A tyrosine was the only aromatic residue in the patch of the target, an acyl carrier protein from Myceligenerans, against which a 126-residue nanobody (VHH) was modelled. All structures and binding effects described here were predicted by computation, and none was measured in the laboratory.

Target sequence: MSSLDDTTERYIKNLICDILDVNPSDVSETSPLARHGADSLATIEIITRLEQTLGITIERQDVPRMADLAGVYDVVAEAGRRKD

Starting binder sequence: QVQLQESGGGLVMTGGSLRLSCAVSGRPLFLLDVAWFRQAPGKEREFVSGMRIAFNSTYSADSVKDRFTISRDKTKNTVYLQMNSLKPEDTAVYYCAARPPVPNRGLSDVGGFDYWGQGTQVTVSS

In silico complex, binder last:
């Protein structure tokens, strides 16, 4: 189906940048989040916040795909389309 | 904290159309699941149509899926129910409901919604 709502993507980007303590204007969709300080603890915090606020479950097998914002958006969109 | 206000109900002839609105305050739409339910006199409240706003995902009851469309306007923080080809059996009080998104619940479960509007009457005459 369609990609995420623009408002949802902005929310995700701002959440990630807040966790990483970086300016959203410095992060493109394809720049690796690791270059912006995303280590294992930050990644866990990002996943936890996304699951809690968007009401989704992010599968462990999809975490490697979350290396940049584009991947995060895809994983979140797929998780949100999963049926109850 | 979240408040819902329905509008747009009224009297319409069979075959007519109405658009219901649900104005939401207190929380941005994309942090909510929103659904329409209806209740006819003497019947239980039943699911009509709902939307997981963040994912642009919609789900409608089989009885209305070809005639009713749920949508939203993000700038007005408002959800709509466009009702076409109305039938007398669609006569009911229509309620807007919202909840924070949760992973293990579908949109059709009345008991899963925390916030409710006061309802708007839709009457479809022959």
């Amino acid at each position: 189906m369609s990609s995420l709502d623009d408002t949802t993507e902005r929310y995700i980007k701002n959440l990630i940048c807040d966790i990483l303590d970086v300016n959203p204007s410095d992060v493109s969709e394809t720049s690796p989040l690791a270059r912006h300080g995303a280590d294992s603890l930050a990644t866990i915090e990002i996943i936890t916040r996304l699951e809690q606020t968007l009401g989704i479950t992010i599968e462990r097998q999809d975490v490697p795909r979350m290396a940049d914002l584009a991947g995060v958006y895809d994983v979140v969109a797929e998780a949100g389309r999963r049926k109850d | 904290q979240v408040q819902l206000q329905e509008s747009g109900g009224g009297l319409v002839m069979t075959g007519g159309s109405l658009r219901l609105s649900c104005a939401v305050s207190g929380r941005p739409l994309f942090l909510l699941d929103v659904a329409w339910f209806r209740q006819a006199p003497g019947k239980e409240r039943e699911f009509v149509s709902g939307m997981r706003i963040a994912f642009n995902s919609t789900y409608s009851a089989d009885s209305v899926k070809d005639r009713f469309t749920i949508s939203r306007d993000k700038t007005k923080n408002t959800v709509y129910l466009q009702m076409n080809s109305l039938k007398p059996e669609d006569t009911a009080v229509y309620y807007c409901a919202a909840r924070p998104p949760v992973p293990n619940r579908g949109l059709s479960d009345v008991g899963g919604f925390d916030y409710w509007g006061q309802g708007t009457q839709v009457t479809v005459s022959s």

Residues were numbered sequentially along each chain, not by an antibody scheme. That tyrosine, target Y11, lay against F30 of the binder's CDR1. F55 of CDR2 sat among nonpolar target residues, P101 and P103 of CDR3 covered target L54 to I56, and framework R72 and K74 formed salt bridges with target D5. Each candidate was made from the running best, initially the starting binder, and its mutations were carried forward only where stated.

The first candidate carried G106D, at a CDR3 glycine that grazed target D84. It was predicted to bind about as well as the running best. D106 held no steady contact, perhaps keeping its charge clear of D84, while the backbone of binder F55 gained a hydrogen bond to target R81.

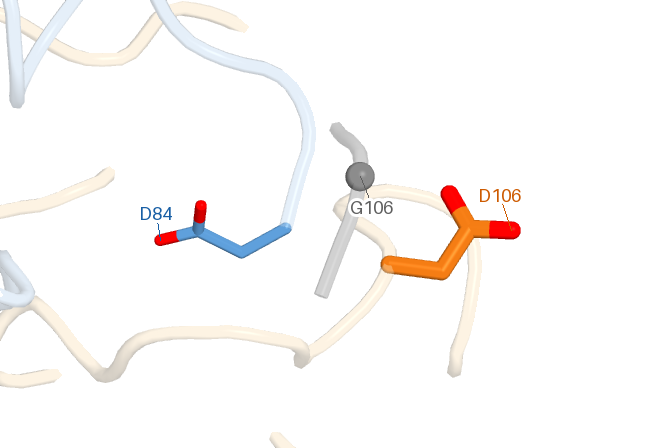
G106D near target D84, with the old side chain in gray, the new one in orange and target residues in blue. Here and below, any dashes link polar atoms that lie close in one sampled model; the description keeps to bonds found in a majority of the models.

P103G+D109E replaced the CDR3 proline resting on target G55 and I56 and an aspartate with no lasting contact. Bearing these mutations, the binder was computed to bind less strongly. No reliable pose emerged. Glycine may have loosened the loop, although neither mutation was tried alone.

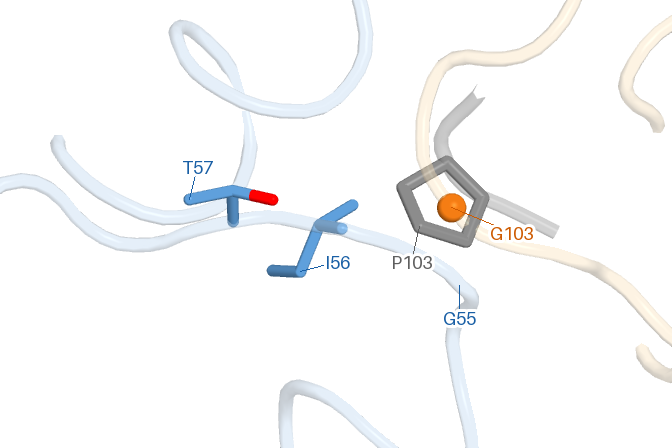
P103G beside target G55, I56 and T57.

G106Q put a neutral amide in place of the glycine bordering target D84. Once it was made, the binder was expected to grip about as tightly as the running best. Q106 lay against D84, but this peripheral contact apparently added little.

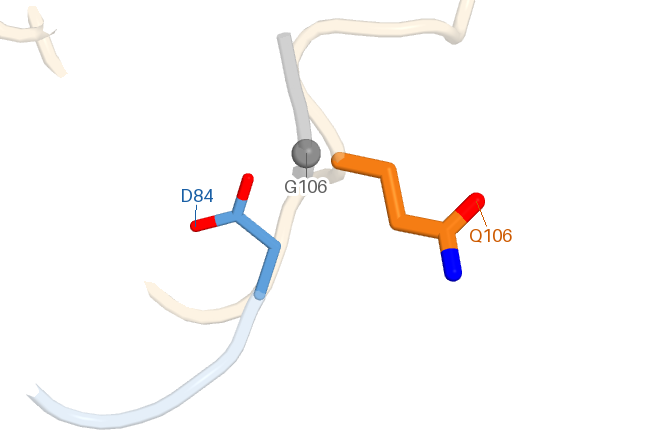
G106Q beside target D84.

P103I+G106R changed both the proline over target G55 and I56 and the glycine near target D84. The variant was likely to bind about as avidly as the running best, by prediction. I103 kept the proline's contacts, suggesting that one nonpolar side chain could stand in for another, and R106 only brushed D84 despite its opposite charge.

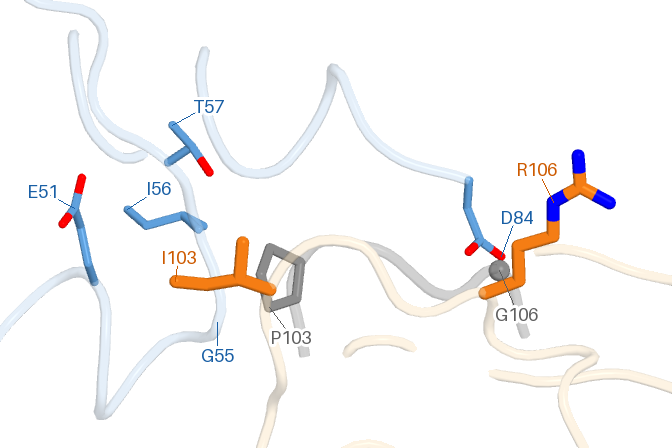
P103I+G106R with target E51, G55, I56, T57 and D84.

R105L removed a positive charge from a CDR3 residue that scarcely reached target D84. With this mutation, the binder bound with unchanged predicted strength. L105 was equally marginal, so the charge had probably contributed little.

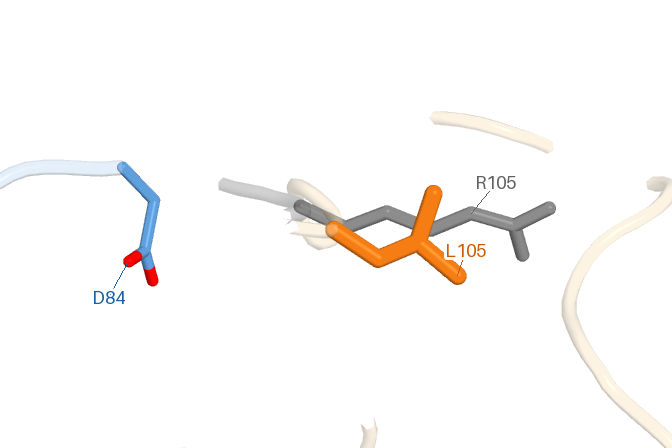
R105L near target D84.

A54L+F55W enlarged two CDR2 residues. A54 had rested on target T8 and hydrogen-bonded to it through the backbone, while F55 had nestled among target L4, I56, V76 and G80. After both changes, the modelled grip was far looser than that of the running best. The binder could not be placed with confidence, possibly because this close-fitting loop lacked room for the added bulk.

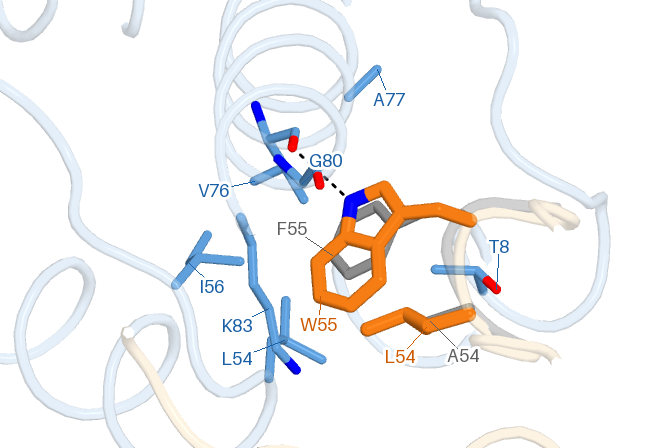
A54L+F55W with target T8, L54, I56, V76 and G80.

F30N+P103K introduced polar side chains where the CDR1 phenylalanine had touched target T7 and Y11 and the proline had touched target G55 and I56. This variant was predicted to bind more avidly and became the running best. N30 retained only T7 and K103 only I56, while binder K74 gained a salt bridge to target D6. That bridge may have outweighed the lost packing, but neither mutation could be credited alone.

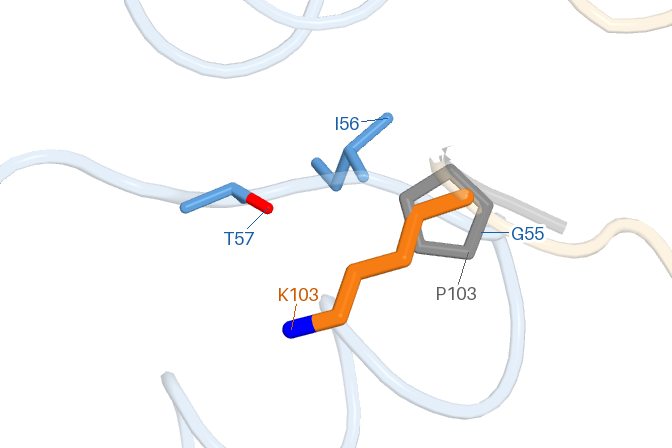
P103K beside target G55, I56 and T57.

V102N+R105L altered a CDR3 valine that skimmed target G55 and an arginine now without a steady partner. Bearing both, the binder was computed to bind more strongly, and the pair was kept. N102 still only skimmed G55, and L105 remained free. Elsewhere, binder A54, F55 and N56 gained hydrogen bonds to target D5, R81 and S3, respectively. Binder R52 lost its bonds to the backbone of target L54 and G55, and K103 left target I56. The benefit therefore seemed indirect, perhaps a resettling of the loops.

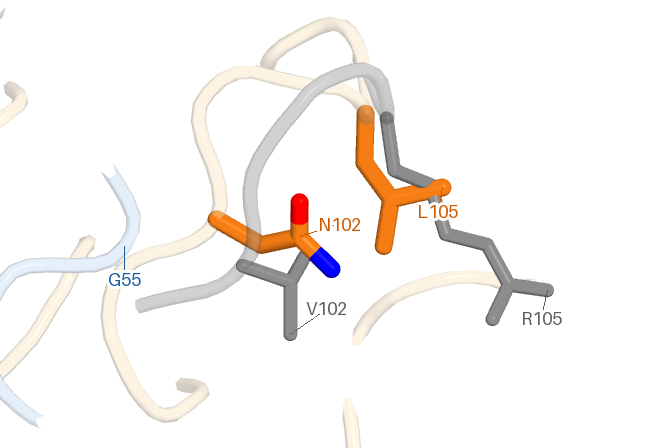
V102N+R105L with target G55.

A54D+P101I replaced the alanine lying on target T8, its backbone bonded to that of target D5, and the proline on target L54. Once these were made, the binder was expected to grip far more loosely than the running best. No dependable pose was found. A carboxylate near D5 could have been repelled, and losing the proline could have reshaped CDR3.

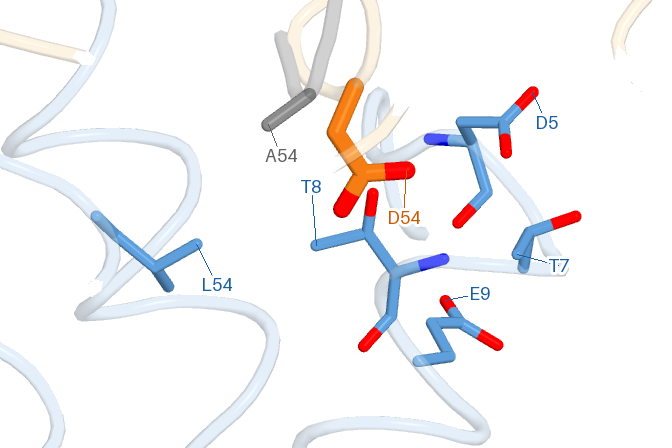
A54D, laid onto the earlier design's pose, with target D5, T7, T8, E9 and L54.

F55L+K103R changed two well-connected residues. F55 had contacted target L4, I56, V76, G80 and R81. K103 had lain along target A79, G80 and R82, with hydrogen bonds to the G55 and R82 backbones and a salt bridge to D84. The variant was predicted to bind far less avidly than the running best, and its placement was uncertain. Since arginine preserved the charge, poorer filling of the nonpolar patch by leucine was a plausible but unproven cause.

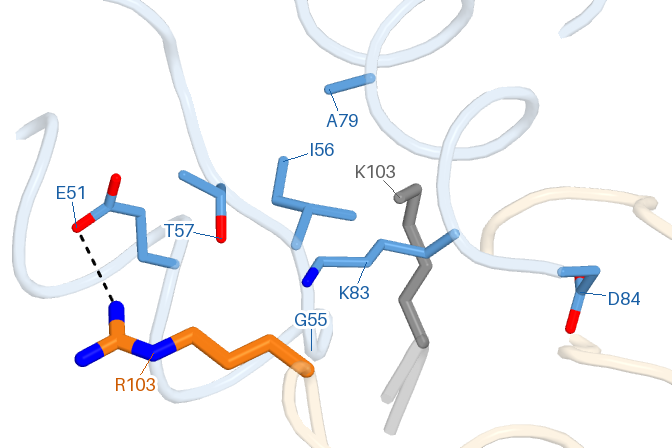
K103R with target G55, I56, A79, K83 and D84.

K103I alone exchanged that lysine, salt-bridged to target D84, for a branched hydrocarbon. With this mutation the binder bound more strongly in the model, and it became the running best. I103 kept the backbone bond to target G55 and the packing on G80 and R82, but lost the lysine's other contacts, and binder F55 lost its bond to target R81. A less flexible side chain that was cheaper to shield from water may have repaid these losses. Context probably mattered, since isoleucine had shown no advantage over proline in P103I+G106R.

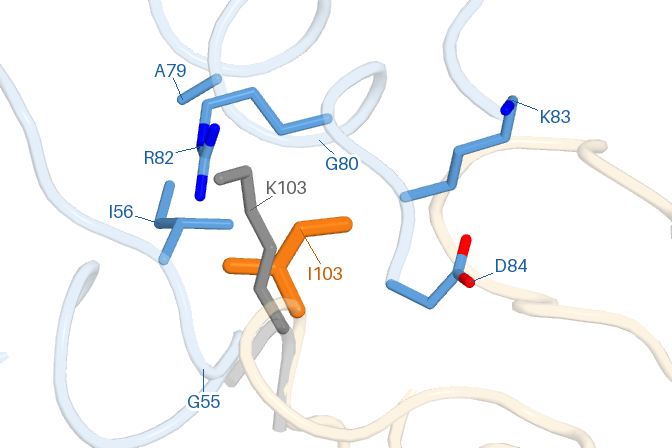
K103I with target G55, A79, G80, R82 and D84.

A54W+N56Q enlarged the alanine against target D5 and T8 and a CDR2 asparagine that touched D5 and bonded to the backbone of target S3. After these changes, the computed grip was far looser than that of the running best. No trustworthy pose resulted. As with leucine and aspartate, crowding at binder position 54 was a possible explanation.

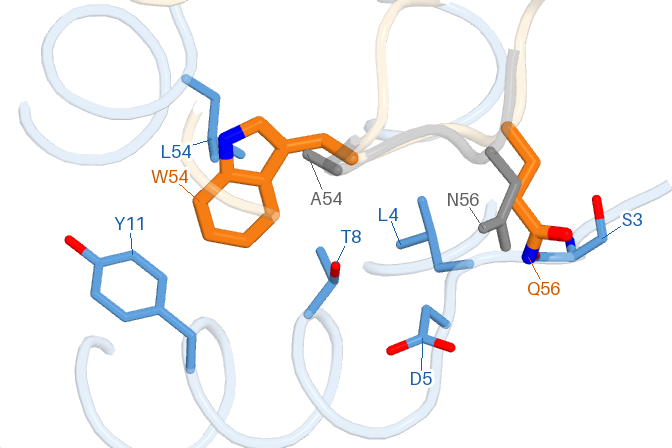
A54W+N56Q with target S3, L4, D5, T8 and Y11.

N30Y+R52E replaced the asparagine on target T7 and reversed the charge of a CDR2 arginine at the fringe of target G80, R82 and D84. The variant was expected to bind far less avidly than the running best. It adopted a different pose, with Y30 grazing target I44 and T48 and E52 salt-bridged to target R60. These contacts apparently made a poor substitute for the original interface.

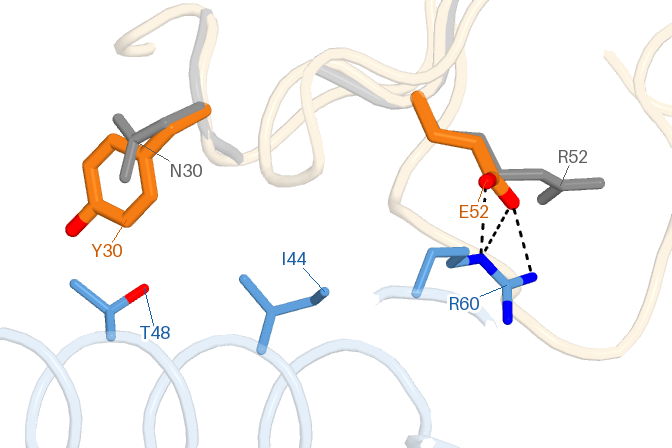
N30Y+R52E with target I44, T48 and R60, the old binder laid onto the new pose.

R52W+P101W put tryptophans in place of the same fringe arginine and the proline on target L54. Bearing both, the binder was predicted to bind far less strongly. It had no well-defined pose, and one or both large rings may have held the surfaces apart.

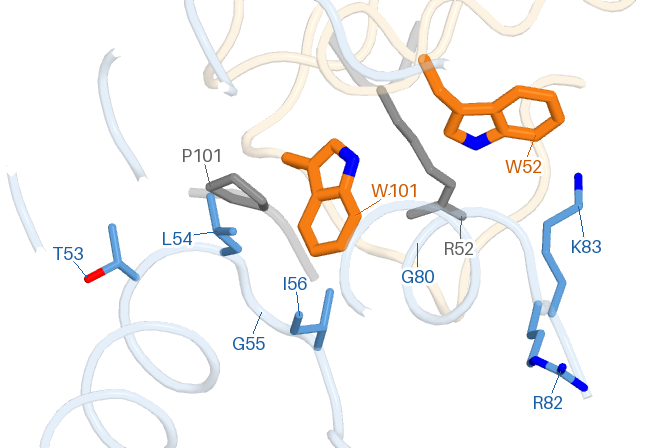
R52W+P101W with target T53, L54, G55, G80 and R82.

N30I+N104Q changed the asparagine on target T7 and a CDR3 asparagine that just reached target R82. Once these were made, the binder was expected to grip more tightly, and both were carried forward. I30 contacted target T7 and Y11, binder L31 gained packing on target T53, and Q104 had no stable partner. Binder A54 lost its bond to target D5 and its packing on T8, and N56 its bond to target S3. Better nonpolar coverage by CDR1 may have compensated, although N30I was not isolated.

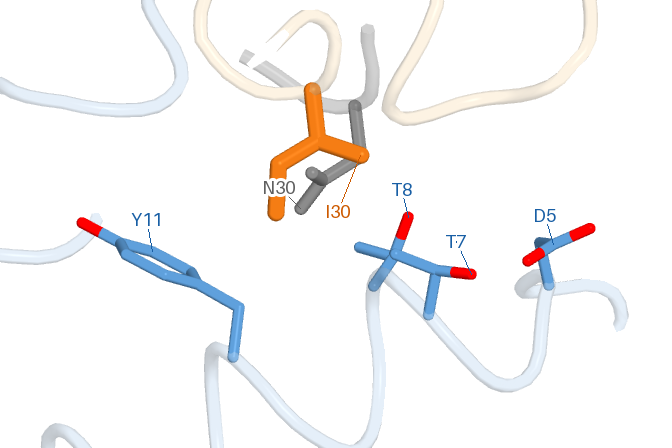
N30I with target D5, T7, T8 and Y11.

I30F+G106R restored phenylalanine where isoleucine met target T7 and Y11, and replaced a glycine now bordering target R82. The variant was predicted to bind less avidly than the running best. F30 added target T8, and binder A54 and N56 regained contacts with target D5, but binder L31 lost target Y11 and T53. R106 lay near the like charge of R82. Displacement of L31, repulsion or both could have been responsible.

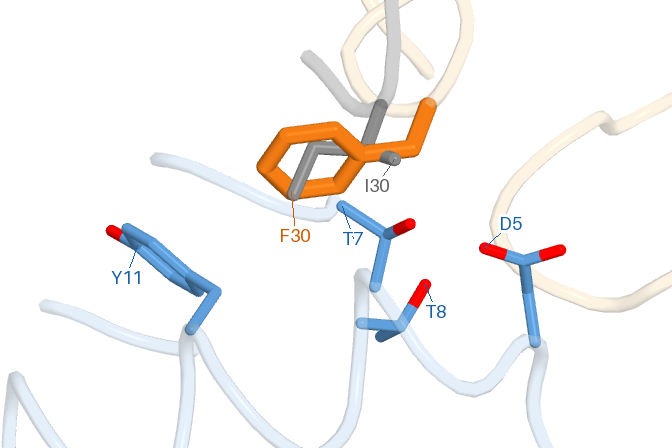
I30F with target D5, T7, T8 and Y11.

F55W+L105D enlarged the ring among target L4, I56, V76 and G80 and put an acid in place of a leucine that brushed target R82. With these mutations, the binder was computed to bind less strongly. W55 stayed in the patch, reaching target L54 and A77 and trading packing on V76 for a hydrogen bond to its backbone. D105 found no steady partner. Binder I103 gained target I56, while binder L31 lost target T53. The larger ring may have shifted the fit, but the contacts did not settle the cause.

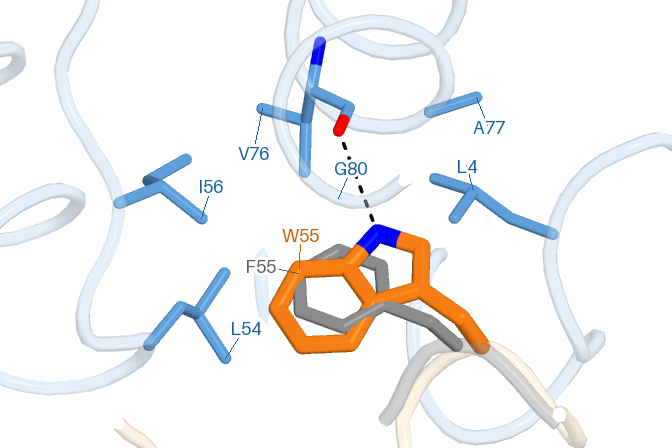
F55W with target L4, L54, I56, V76, A77 and G80.

The best design overall carried F30I+V102N+P103I+N104Q+R105L. It had a confidently modelled interface and was predicted to bind far better than the starting binder.

Final binder sequence: QVQLQESGGGLVMTGGSLRLSCAVSGRPLILLDVAWFRQAPGKEREFVSGMRIAFNSTYSADSVKDRFTISRDKTKNTVYLQMNSLKPEDTAVYYCAARPPNIQLGLSDVGGFDYWGQGTQVTVSS

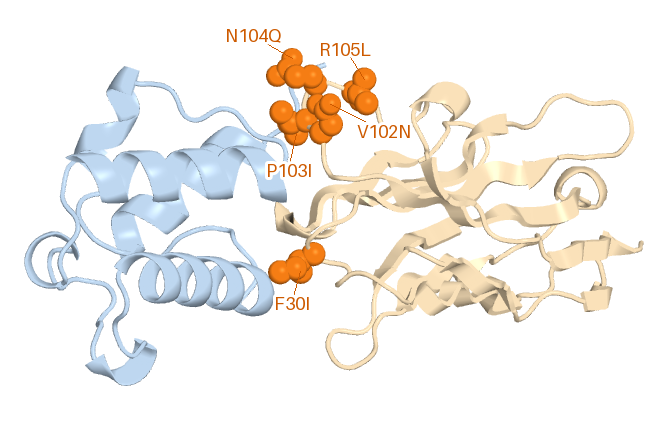
The final complex, with the target in pale blue, the binder in pale orange and side chains that differ from the start as orange spheres.

The predictions favored closely fitting nonpolar side chains on the binder: phenylalanine at 55 among target L4, I56, V76 and G80; isoleucine at 30 and leucine at 31 across target T7, Y11 and T53; proline at 101 on target L54; and isoleucine at 103 against target G80 and R82, its backbone bonded to G55. The favored design also kept a small alanine at 54 beside target T8, and basic residues at 72 and 74 facing target D5 and D6. Single mutations at binder 105 and 106 made little difference. The predictions disfavored candidates with larger residues at 54, leucine or tryptophan at 55, replacements of R52 or P101, glycine at 103, or an added positive charge beside target R82. Each of these changes came with a second mutation, so their individual costs remained inferences.